# Editing a nanobody against a cobalamin biosynthesis protein

The surface covered by this nanobody consisted of a largely hydrophobic β-strand, neighbouring helices bearing alanines and glutamates, and the loops between them. It belongs to a cobalamin biosynthesis protein from Actinoplanes sp. TFC3, of which the sequence shown may be one domain.

Target: MSFYLGIGARSGVLITELEQAVAALELTEVAGVGTLDRRGFLMEAFAAGRGGPLLLFSQAELAQVRTPGVVLRTGAPSVAEASALLAAGPGARLVVPKRPFARVTVAVAERSL

Starting nanobody: QVQLQESGGGLVQAGGSLRLSCAASGNIGRIEKMGWYRQAPGKERELVASITSGGSTNYADSVKGRFTISRDNAKNTVYLQMNSLKPEDTAVYYCAALIRVTGYPGRSGSVSIYYWGQGTQVTVSS

Predicted complex (target, then binder):
Amino acid sequence: MSFYLGIGARSGVLITELEQAVAALELTEVAGVGTLDRRGFLMEAFAAGRGGPLLLFSQAELAQVRTPGVVLRTGAPSVAEASALLAAGPGARLVVPKRPFARVTVAVAERSL
Amino acid sequence: QVQLQESGGGLVQAGGSLRLSCAASGNIGRIEKMGWYRQAPGKERELVASITSGGSTNYADSVKGRFTISRDNAKNTVYLQMNSLKPEDTAVYYCAALIRVTGYPGRSGSVSIYYWGQGTQVTVSS
Repeated sequence: MSFYLGIGARSGVLITELEQAVAALELTEVAGVGTLDRRGFLMEAFAAGRGGPLLLFSQAELAQVRTPGVVLRTGAPSVAEASALLAAGPGARLVVPKRPFARVTVAVAERSL
Repeated sequence: QVQLQESGGGLVQAGGSLRLSCAASGNIGRIEKMGWYRQAPGKERELVASITSGGSTNYADSVKGRFTISRDNAKNTVYLQMNSLKPEDTAVYYCAALIRVTGYPGRSGSVSIYYWGQGTQVTVSS
């Protein structure tokens, strides 16, 4: 089983806010982290030393992520959900839907076997 | 997969120098950027220095003039020369590489991925 964390964040976010949001998920370990490619040095600093790679996706790639339920109910998925799903790969499913924490949103996807 | 191996950390007195090295190995596609981040006890992780494949460098204000980043493209290795060390430079230093990798599941073409070393301790005593 491989879980992938997806993170979205607003301008001005602090590393401590990222740490708090991820800690609230009470995950053991993740195989990797996905995020928007324009979040710059802060997400790089957050990911340093946490284990697993940080995968960077363009906004165009994130905007094209679809699940039938998400599109039909609420429109396009958030950056957190889309980046988790893309990082986990084809057939992945959300196991933790987006959860907002102030300026941070997190989600978790599981890689399909 | 890509592995980053750091070396060169240790204990040094204030005013001294250290040189960190980090070699990338494994399934290396194209290295777009390499660099160093650090985290002191009780502080947030911060960028120290980075260097792109084209040779452009970026430094934290706190280290400008004292630290120099360089790379050896043939060895896929980045170096951080740290001079005039101060106690506030004490931290774990993490190597980072932004690498463009092909063959990621569900994607045609390439994806850019950051990989990290496990960190090396630098301690500067007064």

Numbering is sequential along each chain and follows no antibody scheme. All structures and changes in binding described here were predicted by computation, not observed in experiments.

Initially, the binder's CDR3 loop paired with the target strand through backbone hydrogen bonds, while framework residues Tyr37, Arg45 and Trp116 lay against the target's Glu44 to Ala48. Each step edited one CDR3 residue of the best design so far, called the reference.

## Step 1: Ser112Arg

The binder's Ser112 formed a backbone hydrogen bond with target Leu56. With arginine there, the design was a better predicted binder and became the reference. Arg112 kept that bond and added a salt bridge to target Asp37, so the gain probably came from reaching an acid that serine could not.

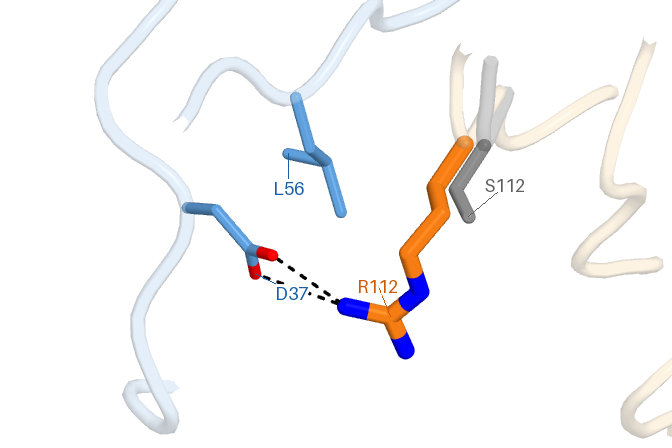
Ser112Arg near target Asp37 and Leu56, with the old side chain gray, the new one orange and target residues blue. Throughout, dashed lines are the polar contacts of just the one model drawn; a bond that most other predictions lack is treated as absent in the text.

## Step 2: Leu98Asn

Leu98 of the binder only grazed target Leu56. The asparagine variant was a much poorer predicted binder and yielded no reliable complex. So marginal a contact hardly explains this; leucine may instead have supported the shape of CDR3.

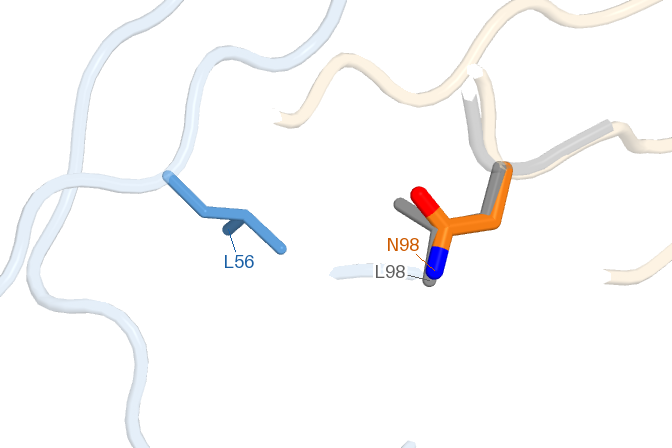
Leu98Asn beside target Leu56.

## Step 3: Ile113Tyr

The binder's Ile113 rested on target Pro53 and Leu55. Tyrosine made a far poorer predicted binder, which could not be placed on the target with confidence. A large ring may not fit where the two backbones pair.

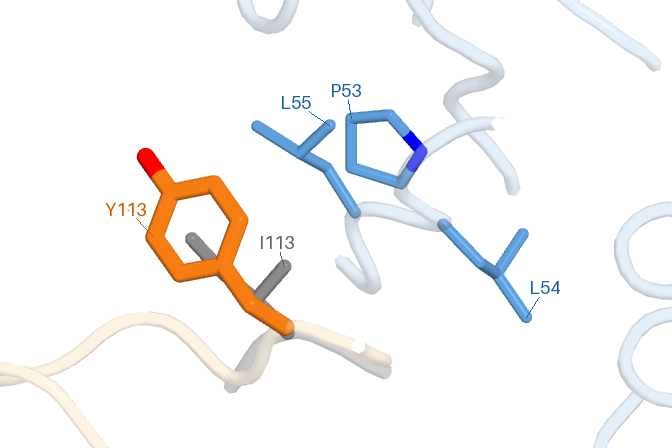
Ile113Tyr with target Pro53, Leu54 and Leu55.

## Step 4: Pro105Arg

Pro105 of the binder lay at the fringe of target Gly89 and Pro90. Arginine gave a better predicted binder and was carried forward. It hydrogen-bonded to the target's Tyr4 and Ala87 backbone and packed against Gly89 and Arg111, despite the latter's like charge. Binder Tyr104 lost its hydrogen bond to that arginine. The benefit could reflect either the new contacts or release from proline's backbone constraint.

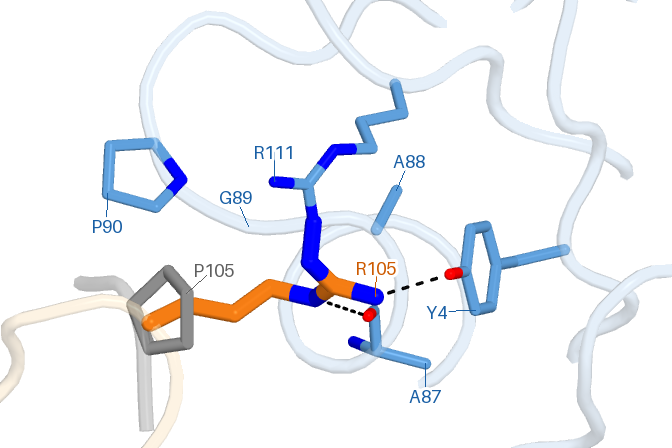
Pro105Arg among target Tyr4, Ala87, Gly89 and Arg111.

## Step 5: Val111Tyr

The binder's Val111 packed against target Phe57. Replacing it with tyrosine produced a poorer predicted binder. The ring still met Phe57 but found no new partner, and binder Arg105 lost contact with target Ala87 and Gly89, suggesting that the added bulk shifted the loop.

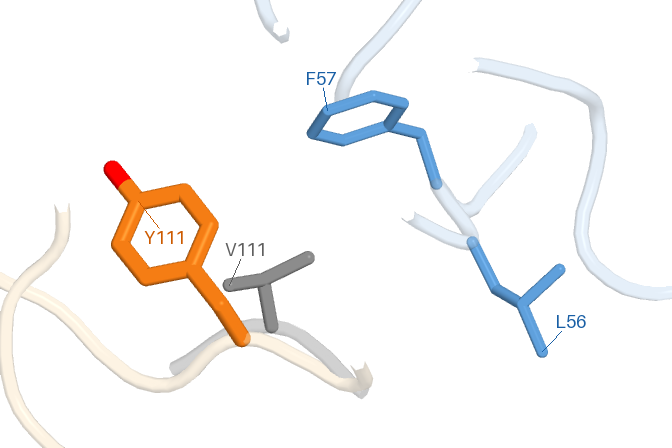
Val111Tyr beside target Leu56 and Phe57.

## Step 6: Ile113Leu

Binder Ile113, on target Pro53 and Leu55, was next exchanged for its isomer leucine. The result was a much poorer predicted binder. Both contacts survived, although binder Tyr104 and Arg105 lost interactions with target Ala87. Isoleucine's β-branch, which favors an extended backbone, may have helped hold the loop in place.

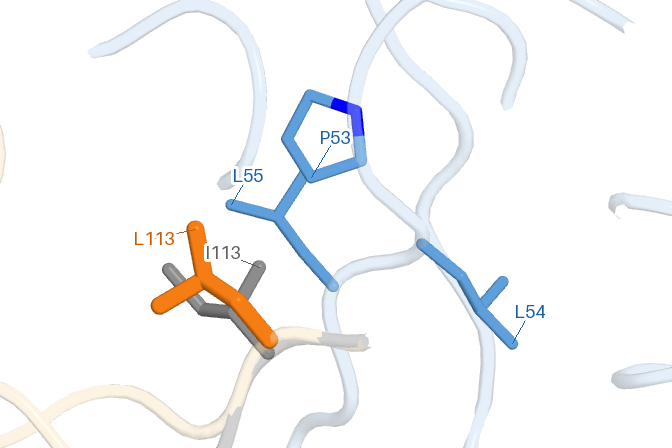
Ile113Leu with target Pro53, Leu54 and Leu55.

## Step 7: Tyr114Lys

The binder's Tyr114 packed on target Glu44, Leu54 and Leu56, hydrogen-bonded to Glu44 and paired with the Leu54 backbone. Lysine left a far poorer predicted binder with no dependable docked structure. Although its charge complements glutamate, a flexible chain probably could not replace the ring's broad packing surface.

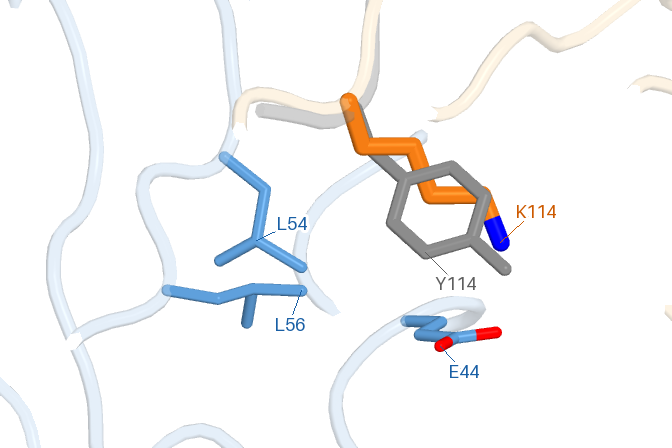
Tyr114Lys among target Glu44, Leu54 and Leu56.

## Step 8: Val111Ile

Binder Val111, which touched target Phe57, was lengthened by one carbon to isoleucine. This design was a better predicted binder and became the reference. Ile111 reached target Leu55 as well as Phe57, apparently covering more hydrophobic surface while preserving the β-branch. Elsewhere, binder Arg45 gained a salt bridge to target Glu19, and binder Arg105 and Arg107 settled against target Ala88 and Leu86, respectively.

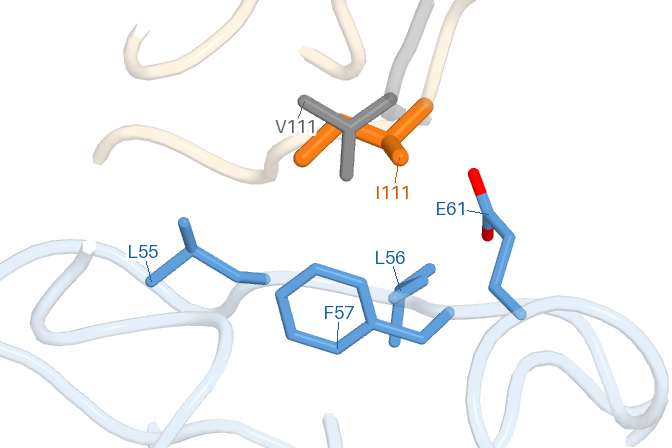
Val111Ile near target Leu55, Leu56, Phe57 and Glu61.

## Step 9: Arg112His

The binder's Arg112 formed a salt bridge with target Asp37 and both packed and paired with Leu56. Histidine made a poorer predicted binder. The Leu56 contacts remained but the salt bridge disappeared, as might be expected of a shorter, mostly uncharged residue. This supported the electrostatic reading of step 1.

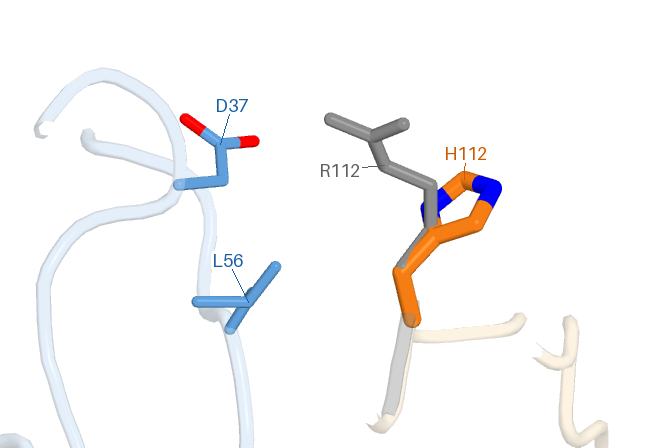
Arg112His near target Asp37 and Leu56.

## Step 10: Arg105Tyr

By now, binder Arg105 hydrogen-bonded to the target's Tyr4 and the backbone of Ala87 and Ala88, and packed along Ala88 to Pro90 and Arg111. The tyrosine variant was a poorer predicted binder. It touched Gly89 and Pro90 and hydrogen-bonded to target Arg111, but lost the other bonds. Binder Tyr104 also stopped packing on target Ala87, so the stiff ring may have disturbed its neighbour.

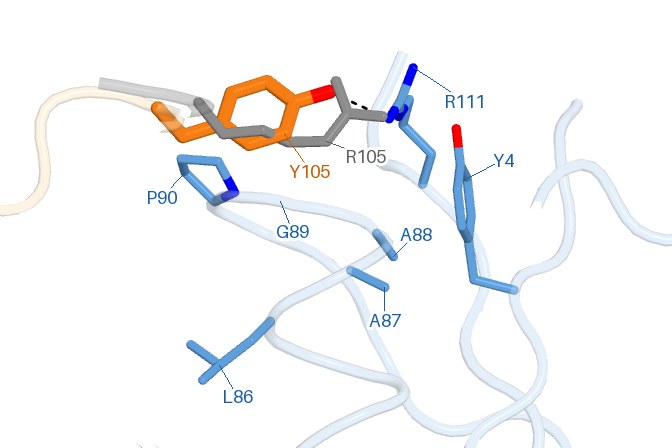
Arg105Tyr among target Tyr4, Ala87, Gly89, Pro90 and Arg111.

## Step 11: Arg105Ile

The same binder arginine, with its bonds to target Tyr4, Ala87 and Ala88, was changed to isoleucine. A much poorer predicted binder resulted. Ile105 retained only the packing on target Gly89 and Pro90. Its β-branch may have restricted this part of the loop, with no polar contacts to compensate.

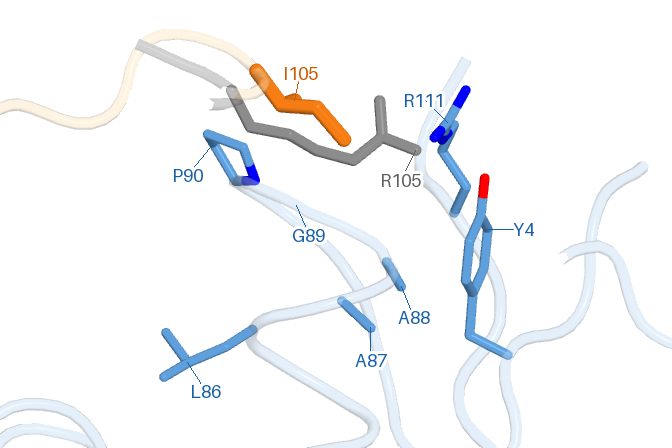
Arg105Ile among target Tyr4, Ala87, Gly89 and Pro90.

## Step 12: Tyr114Phe

In the current reference, binder Tyr114 still packed on target Glu44, Leu54 and Leu56 and paired with Leu54, but lacked its hydrogen bond to Glu44. Removing the hydroxyl gave a far poorer predicted binder. Phe114 lost the Leu56 contact, binder Tyr37 rearranged, and binder Arg45 lost its salt bridge to target Glu19. The hydroxyl may help seat the ring beside the glutamate even without a persistent bond.

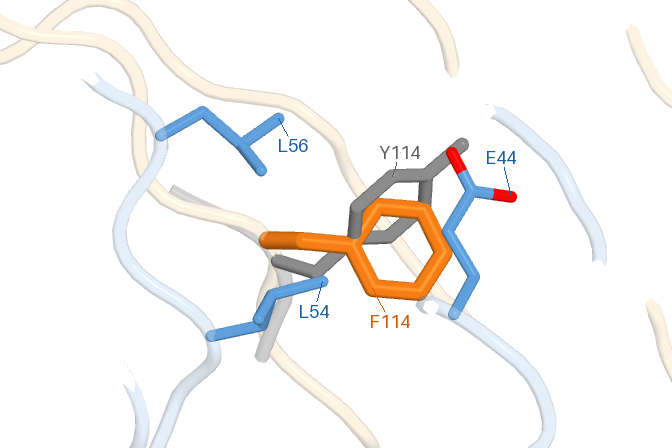
Tyr114Phe among target Glu44, Leu54 and Leu56.

## Step 13: Arg105Gly

Glycine removed the side chain of binder Arg105, which lay against target Tyr4, Ala87 to Pro90 and Arg111. The design was a comparable predicted binder, and the reference kept arginine. Gly105 merely brushed target Pro90, so arginine's many contacts appeared dispensable. Flexibility, which glycine and arginine offer in different ways, may better explain the results at this position.

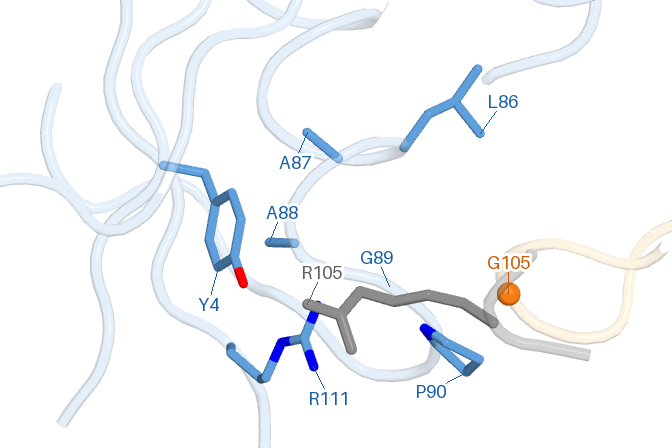
Arg105Gly near target Tyr4, Ala87, Gly89 and Pro90.

## Step 14: Tyr104Trp

The binder's Tyr104 packed on target Leu55 and Ala87 and hydrogen-bonded to the Ala87 backbone. With tryptophan, the design was a poorer predicted binder. The larger ring added a contact with target Leu86 but lost the hydrogen bond, and binder Arg105 and Arg107 both lost packing. The extra surface probably did not repay that disruption.

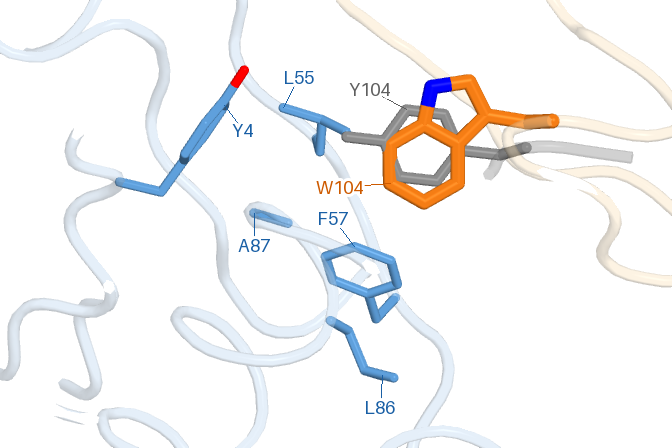
Tyr104Trp among target Leu55, Leu86 and Ala87.

## Step 15: Arg107Tyr

Binder Arg107, originally salt-bridged to target Glu61, now lay against Leu86. Tyrosine yielded a poorer predicted binder, even though it kept that contact and also reached target Gly89 and Pro90. Its local contacts did not explain the decline.

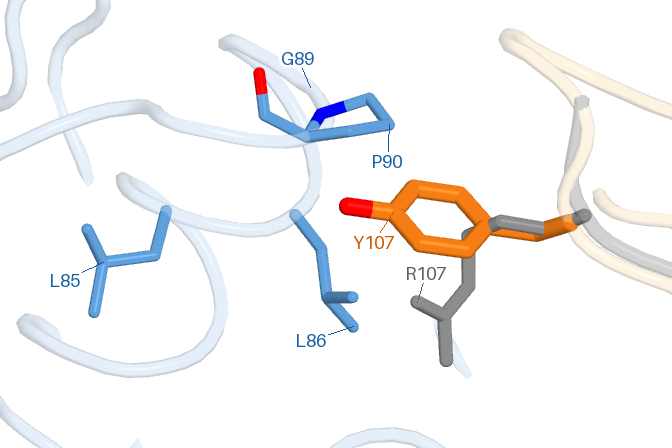
Arg107Tyr near target Leu86, Gly89 and Pro90.

## Step 16: Ser110His

Ser110 of the binder made only glancing contact with target Glu61. The histidine variant was a poorer predicted binder. Its contact with Glu61 was just as marginal, leaving the cause unclear; a small residue may simply suit the loop here.

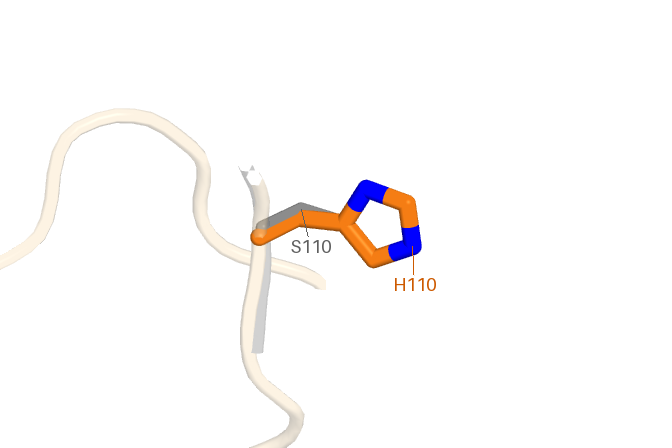
Ser110His, with no target residue close enough to be drawn.

## Step 17: Tyr115Leu

The binder's Tyr115 lay against target Pro53. Leucine produced a much poorer predicted binder. It still touched Pro53, but binder Arg45 lost its bonds to target Glu19 and the Ala45 backbone. Aromatic rings stack well on proline, and this one may also have helped position the framework.

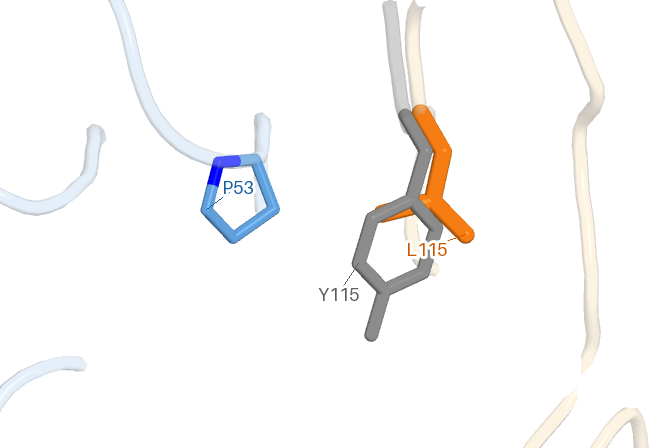
Tyr115Leu beside target Pro53.

## Step 18: Tyr114Leu

Binder Tyr114, set among target Glu44, Leu54 and Leu56, was changed to leucine. This was a far poorer predicted binder. Backbone pairing persisted, but the Leu56 contact and the salt bridge from binder Arg45 to target Glu19 were lost, as with phenylalanine. Hydrophobicity alone seemed insufficient here.

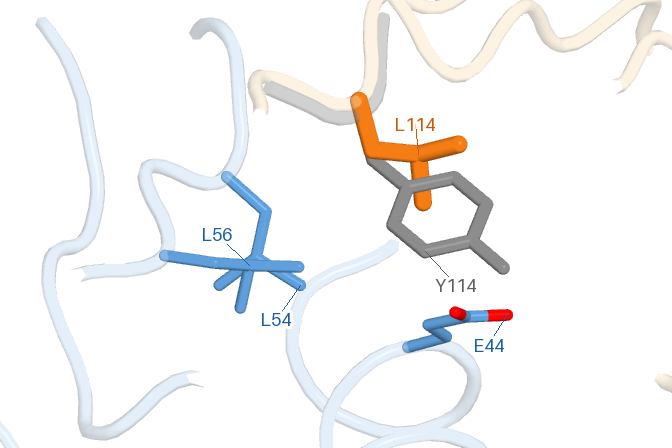
Tyr114Leu among target Glu44, Leu54 and Leu56.

## Step 19: Tyr114His

Histidine was then placed at binder position 114, where tyrosine spanned target Glu44, Leu54 and Leu56. It gave a poorer predicted binder, though with a smaller penalty than lysine, phenylalanine or leucine. His114 hydrogen-bonded to target Glu44 but missed Leu56, and the Glu19 salt bridge was again lost. A polar ring apparently supplied part of what tyrosine offered.

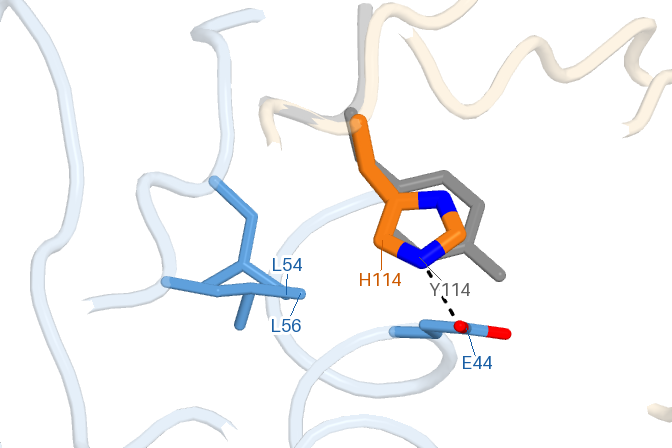
Tyr114His among target Glu44, Leu54 and Leu56.

## The best design

The reference from step 8, carrying Pro105Arg/Val111Ile/Ser112Arg, was the best overall. It was a much better predicted binder than the starting nanobody, and its interface was modelled with confidence.

Final nanobody: QVQLQESGGGLVQAGGSLRLSCAASGNIGRIEKMGWYRQAPGKERELVASITSGGSTNYADSVKGRFTISRDNAKNTVYLQMNSLKPEDTAVYYCAALIRVTGYRGRSGSIRIYYWGQGTQVTVSS

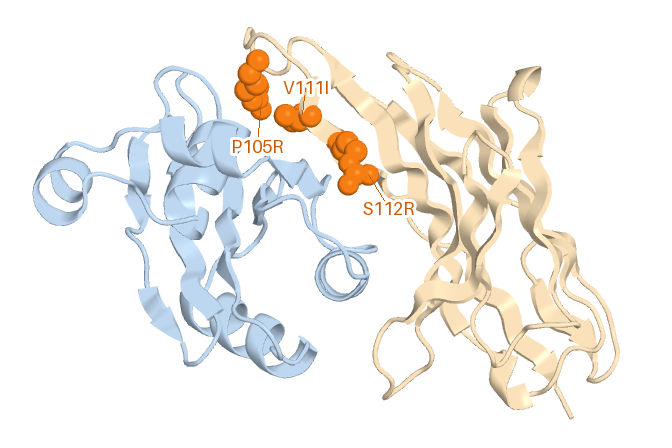
The whole final complex, with the target pale blue, the binder pale orange and side chains that differ from the start as orange spheres.

## What the predictions favor at this surface

The predictions favored a CDR3 that paired with the backbone of target Leu54 and Leu56, with binder positions 111 to 115 carrying the core of the interface. The preferred side chains were isoleucine at 111 and 113 over the target's hydrophobic strand, arginine at 112 to reach target Asp37, a polar aromatic at 114, best supplied by tyrosine, and tyrosine at 115 against target Pro53.

Around this core, the models favored keeping binder Leu98, Tyr104, Arg107 and Ser110, with either arginine or glycine at 105. Framework residues Tyr37, Arg45 and Trp116 covered the target's Glu44 to Ala48 but were never varied.

The predictions argued against larger rings at binder positions 104, 111 and 113, and against tyrosine or isoleucine at 105. Even conservative edits at 113 and 114 were costly, and additional contacts alone did not ensure a better predicted binder.